# Designing an antibody Fv against an ABM domain-containing protein

The target was an ABM domain-containing protein from Companilactobacillus: MSTFAQYRSITGIYEPKNTFYSLTYLKLNADQAKLFEDKLFSTRSYSFNSNATAVLQKRESPREYLIIKTFPEVTQIKAWQKLLQEEIQQQIQGTTEEDFGFFSKAYSVID

The starting Fv, with each chain numbered sequentially, was: VH: EVQLVESGGGLVQPGRSLRLSCAASGFTFSNYTMHWVRQAPGKGLEWVSGISHDGGTTDYADSVKGRFTISRDNAKNSLYLQMNSLRAEDTALYYCAKDLFENDDILFVLAYWGQGTLVTVSS VL: DIQMTQSPSSLSASVGDRVTITCRASQSILSYLNWFQHKPGKAPKLLIYGADTLQSGVPSRFSGSGSGTDFTLTISSLQPEDFATYYCQQSYNRGSLTFGQGTKLEIK

Every structure and outcome described here was computed, and no affinity was measured.

## Step 1: heavy-chain D104S and L107I

In CDR-H3, D104 grazed target S47 and L107 packed on target L83. Heavy-chain D104S with L107I gave stronger predicted binding than the start and became the template, the best design so far.

S104 hydrogen-bonded to target N51 and packed on W80, while I107 reached target N51, W80 and L83. Heavy-chain F101 also gained target W80, though heavy-chain I106 lost it. Small neutral and branched hydrophobic side chains may have suited this uncharged patch, but neither change was tested alone.

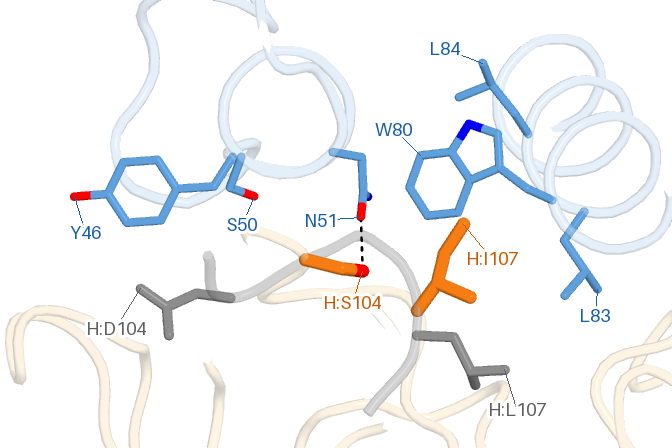
Heavy-chain D104S and L107I near target N51, W80 and L83, with old side chains gray, new ones orange and target residues blue. Only one of the repeated predictions is pictured each time, with dashes for its possible hydrogen bonds; the description keeps to bonds found in a majority of the models.

## Step 2: heavy-chain T57N and light-chain G95D

Neither heavy-chain T57 (CDR-H2) nor light-chain G95 (CDR-L3) had a steady contact. With both changed, the modelled hold was neither firmer nor looser, and the template stayed.

The new residues also lacked steady contacts, suggesting peripheral positions.

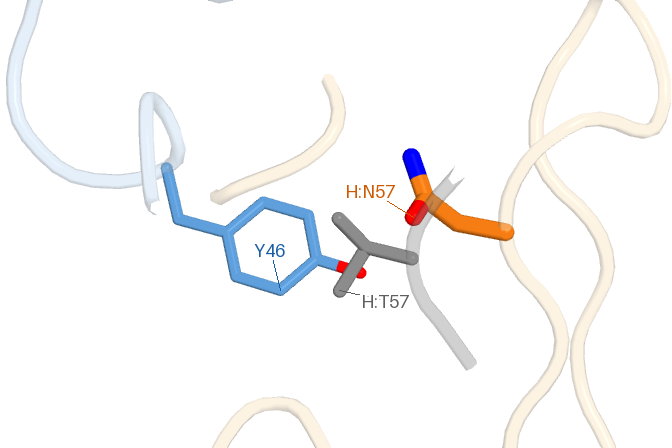
Heavy-chain T57N beside target Y46.

## Step 3: heavy-chain I107P and light-chain S56R

Heavy-chain I107 packed on target N51, W80 and L83, while light-chain S56 (CDR-L2) brushed target E73. The variant was predicted to engage the target about as well as the template, which was kept.

R56 formed no salt bridge, and P107 lost the isoleucine's packing. The contacts did not explain why that loss was tolerated.

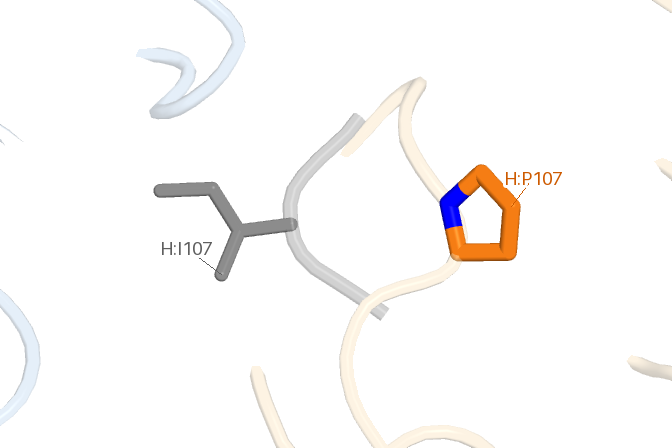
Heavy-chain I107P, with the old binder laid onto the new pose.

## Step 4: heavy-chain L100A, light-chain D52L and Y92F

Heavy-chain L100 packed on target Q76, light-chain D52 formed a salt bridge with target K82, and light-chain Y92 packed on and hydrogen-bonded to target Q90. The modelled complex was looser, so the changes were dropped.

A100 and F92 made only backbone hydrogen bonds, to target Q76 and N49 respectively. L52 packed on target K82 but could not pair with its charge, and light-chain G50 lost its bond to that lysine. Disrupting the lysine's partners was a plausible cause, though not an isolated one.

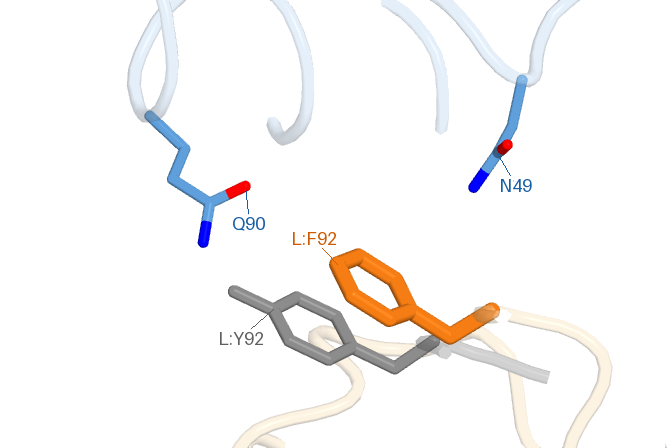
Light-chain Y92F with target N49 and Q90.

## Step 5: heavy-chain F101R and I106L

In CDR-H3, F101 lay against target F71, Q76 and W80, and I106 against target S47, N51 and E87. The variant was a weaker predicted binder than the template and was discarded.

The pose shifted, leaving R101 without a steady partner and L106 on target W80. A charged arginine probably suited the aromatic patch poorly, although the leucine's different shape could also have contributed.

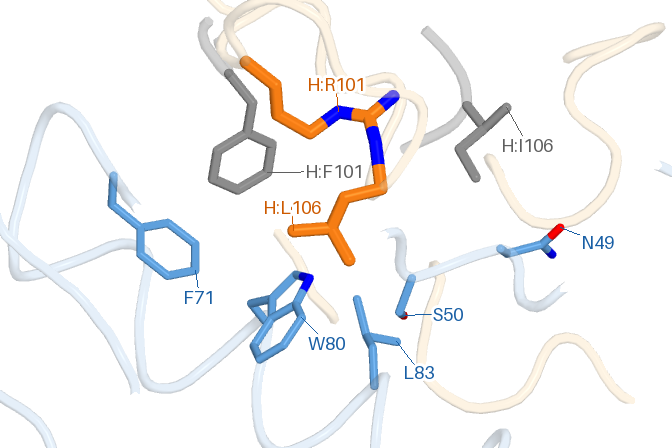
Heavy-chain F101R and I106L near target F71, W80 and L83, with the old binder laid onto the new pose.

## Step 6: heavy-chain T57S and L100I

Heavy-chain T57 had no stable partner, and L100 rested on target Q76. With both changes installed, the binder was expected to be equivalent, and the template stood.

S57 packed on target S45 and hydrogen-bonded to its backbone, while I100 kept the leucine's contact. Light-chain Y92 lost target Q90, so gains and losses may have cancelled.

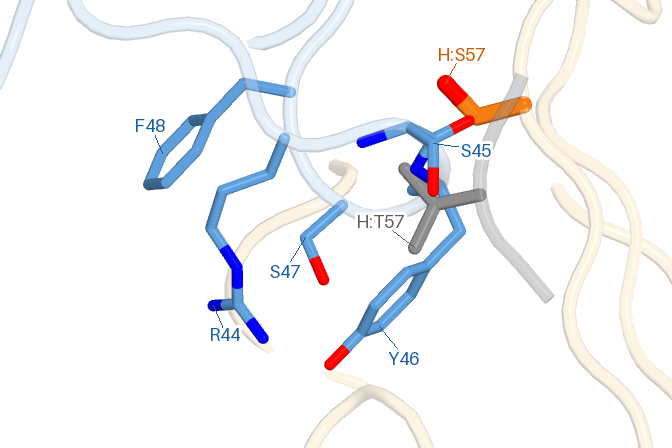
Heavy-chain T57S beside target R44, S45 and Y46.

## Step 7: heavy-chain L100I and light-chain Y92N

Heavy-chain L100 touched target Q76, and light-chain Y92 engaged target Q90. Predicted binding was equivalent to the template's, so neither change was kept.

I100 again packed on target Q76. N92 only skimmed target Q90, suggesting that the tyrosine was dispensable. Light-chain R94 also lost its salt bridge to target E87 without evident cost.

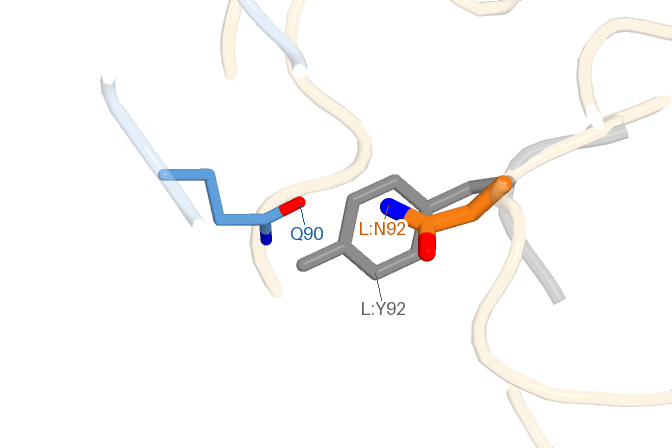
Light-chain Y92N beside target Q90.

## Step 8: heavy-chain N103S, light-chain Y49Q and G50K

Heavy-chain N103 lightly touched target S50, N51, A52 and K69. Light-chain Y49, a framework residue, packed on target A79, and the light-chain G50 backbone hydrogen-bonded to target K82. The variant's computed hold was far looser, and it was set aside.

No reliable pose emerged. A lysine at light-chain 50 might have crowded and repelled target K82, but the other changes could not be excluded.

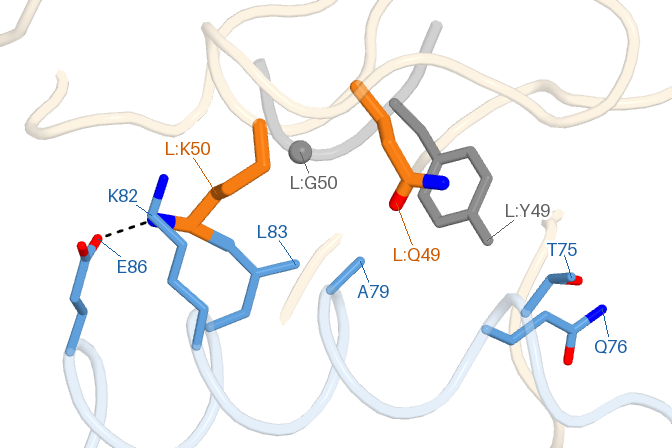
Light-chain Y49Q and G50K near target A79 and K82.

## Step 9: heavy-chain T57I and S104T, light-chain L30F

Heavy-chain T57 lacked a lasting contact, heavy-chain S104 engaged target N51 and W80, and light-chain L30 (CDR-L1) packed on target E86. The variant was predicted to engage the target about as well as the template, which remained.

I57 packed on target R44 and S45, and F30 stayed on target E86. T104 kept the bond to target N51 and added bonds to the S50 backbone, but no longer packed on W80. Extra contacts evidently did not guarantee a better prediction.

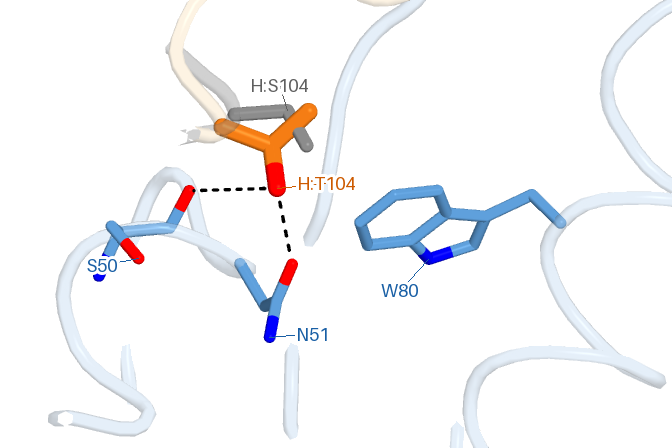
Heavy-chain S104T among target S50, N51 and W80.

## Step 10: heavy-chain E102Y and light-chain R94N

The heavy-chain E102 backbone hydrogen-bonded to target K69, and light-chain R94 paired with target E87. The predicted complex was far looser, and the template was retained.

The variant could not be placed with confidence. Both changes removed a charge near an oppositely charged target residue, which may have mattered. However, step 7 had tolerated losing the salt bridge, so tyrosine's bulk was another suspect.

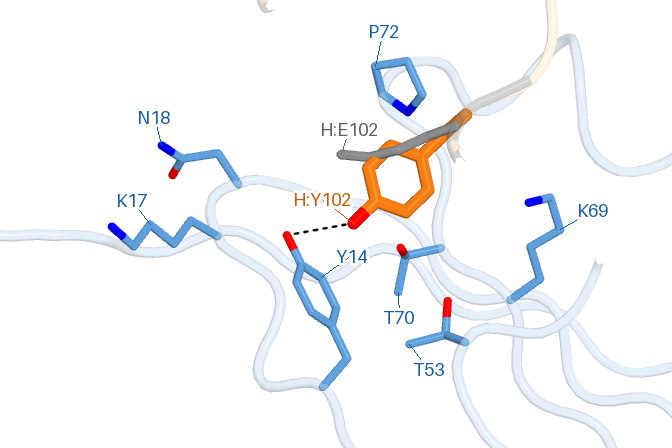
Heavy-chain E102Y near target T53, K69 and T70.

## Step 11: light-chain Y32F and R94K

Light-chain Y32 (CDR-L1) packed on target L83 and hydrogen-bonded to its backbone and to target E87, which also paired with light-chain R94. The variant was a stronger predicted binder and became the template.

F32 gave up those hydrogen bonds but packed along target L83, E86 and E87. K94 kept the salt bridge and added packing and a backbone hydrogen bond with target Y46. Heavy-chain I107 also reached target L84. Losing the hydroxyl may have let the ring settle against the helix, though the changes shared the credit.

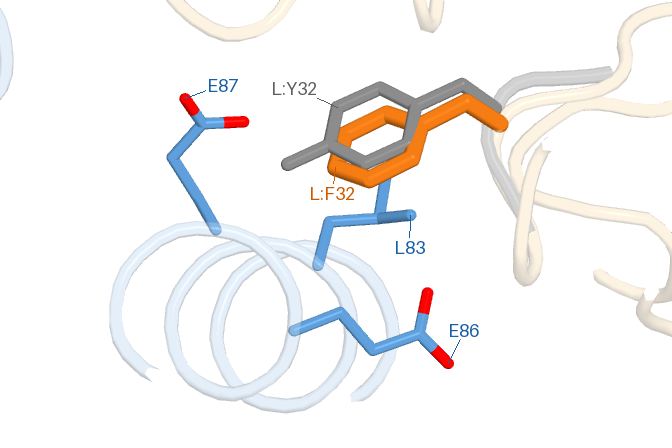
Light-chain Y32F against target L83, E86 and E87.

## Step 12: light-chain L30G and K94R

Light-chain L30 packed on target E86, while K94 engaged target Y46 and E87. With both changes, the binder was expected to be equivalent, so the template stayed.

G30 scarcely reached target E86, and R94 kept the salt bridge and the packing on target Y46. Light-chain 30 thus seemed permissive, and either basic residue appeared adequate at 94, hinting that Y32F had mattered more in step 11.

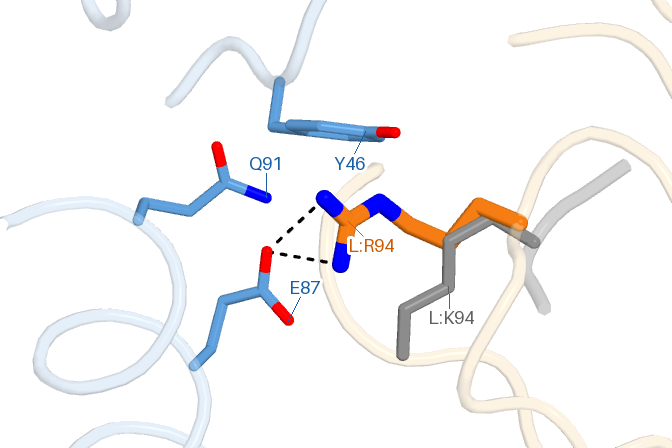
Light-chain K94R near target Y46 and E87.

## Step 13: heavy-chain L100E, light-chain F32Y and G50R

Heavy-chain L100 contacted target Q76, light-chain F32 lay along target L83, E86 and E87, and light-chain G50 bonded to target K82. Predicted binding was far weaker than the template's, and the changes were dropped.

No dependable pose was found. Earlier templates had accommodated Y32, so suspicion fell on the new charges. As in step 8, a long basic residue had replaced the glycine beside target K82, although E100 could also have been responsible.

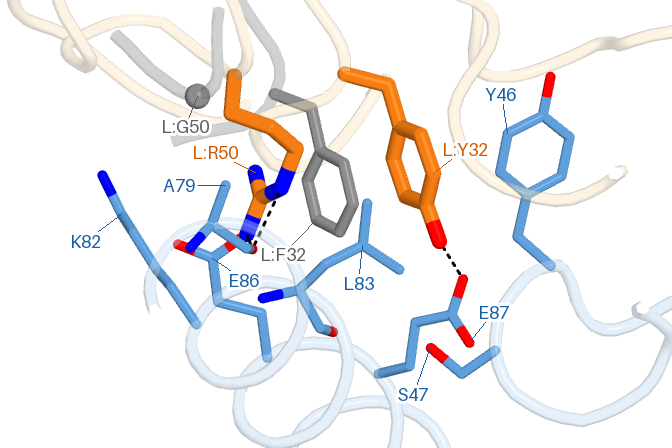
Light-chain F32Y and G50R near target K82, L83, E86 and E87.

## Step 14: heavy-chain T57N and N103G, light-chain G95S

In this template, heavy-chain T57 packed on target S45 and Y46, heavy-chain N103 grazed target S50, N51, A52 and K69, and light-chain G95 brushed target Y46. The variant's modelled hold was firmer, and it became the template.

N57 barely reached target R44, and S95 had no steady contact. The G103 backbone hydrogen-bonded to target T53, and heavy-chain F101 gained packing on target K69. Glycine may have eased CDR-H3 against these strands, but it was not tested alone, and N103 had bonded to target T53 in step 12 without a gain.

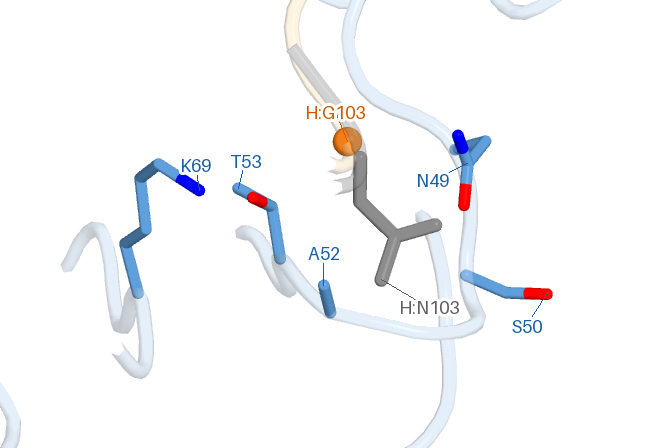
Heavy-chain N103G near target A52, T53 and K69.

## The final design and what the target wants

The best design came from step 14: VH: EVQLVESGGGLVQPGRSLRLSCAASGFTFSNYTMHWVRQAPGKGLEWVSGISHDGGNTDYADSVKGRFTISRDNAKNSLYLQMNSLRAEDTALYYCAKDLFEGSDIIFVLAYWGQGTLVTVSS VL: DIQMTQSPSSLSASVGDRVTITCRASQSILSFLNWFQHKPGKAPKLLIYGADTLQSGVPSRFSGSGSGTDFTLTISSLQPEDFATYYCQQSYNKSSLTFGQGTKLEIK

It carried heavy-chain T57N, N103G, D104S and L107I, and light-chain Y32F, R94K and G95S. Its predicted binding was far stronger than the start's, and its modelled interface was moderately confident.

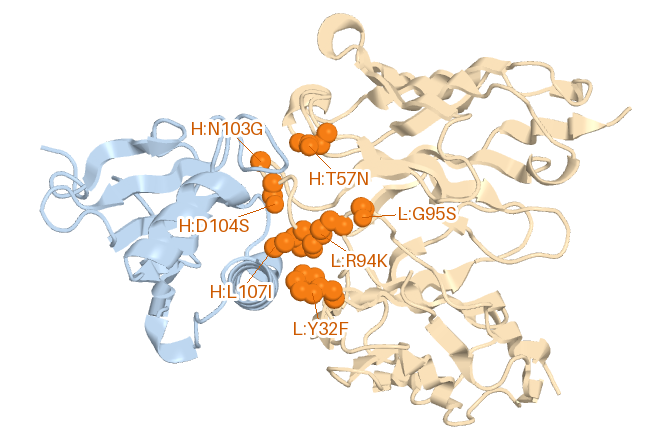
The final complex, with the target pale blue, the binder pale orange and side chains that differ from the start as orange spheres.

The predictions favored a CDR-H3 with aromatic F101 against target K69, F71 and W80, branched hydrophobic I106 against target Y46, F48 and E87, and small neutral residues at heavy-chain 103 and 104. Heavy-chain I107 covered target W80, L83 and L84, though proline was tolerated there. Along the target's helix, they favored light-chain F32 on L83, a glycine at light-chain 50 and an aspartate at 52 beside K82, and a basic residue at light-chain 94 facing E87. Heavy-chain 57 and light-chain 30 and 95 were permissive.

Poorer predictions accompanied long basic residues at light-chain 50, loss of the charge at light-chain 52 or 94, and heavy-chain L100A, L100E, F101R or E102Y. Each came with other changes, so these were cautions rather than proven causes.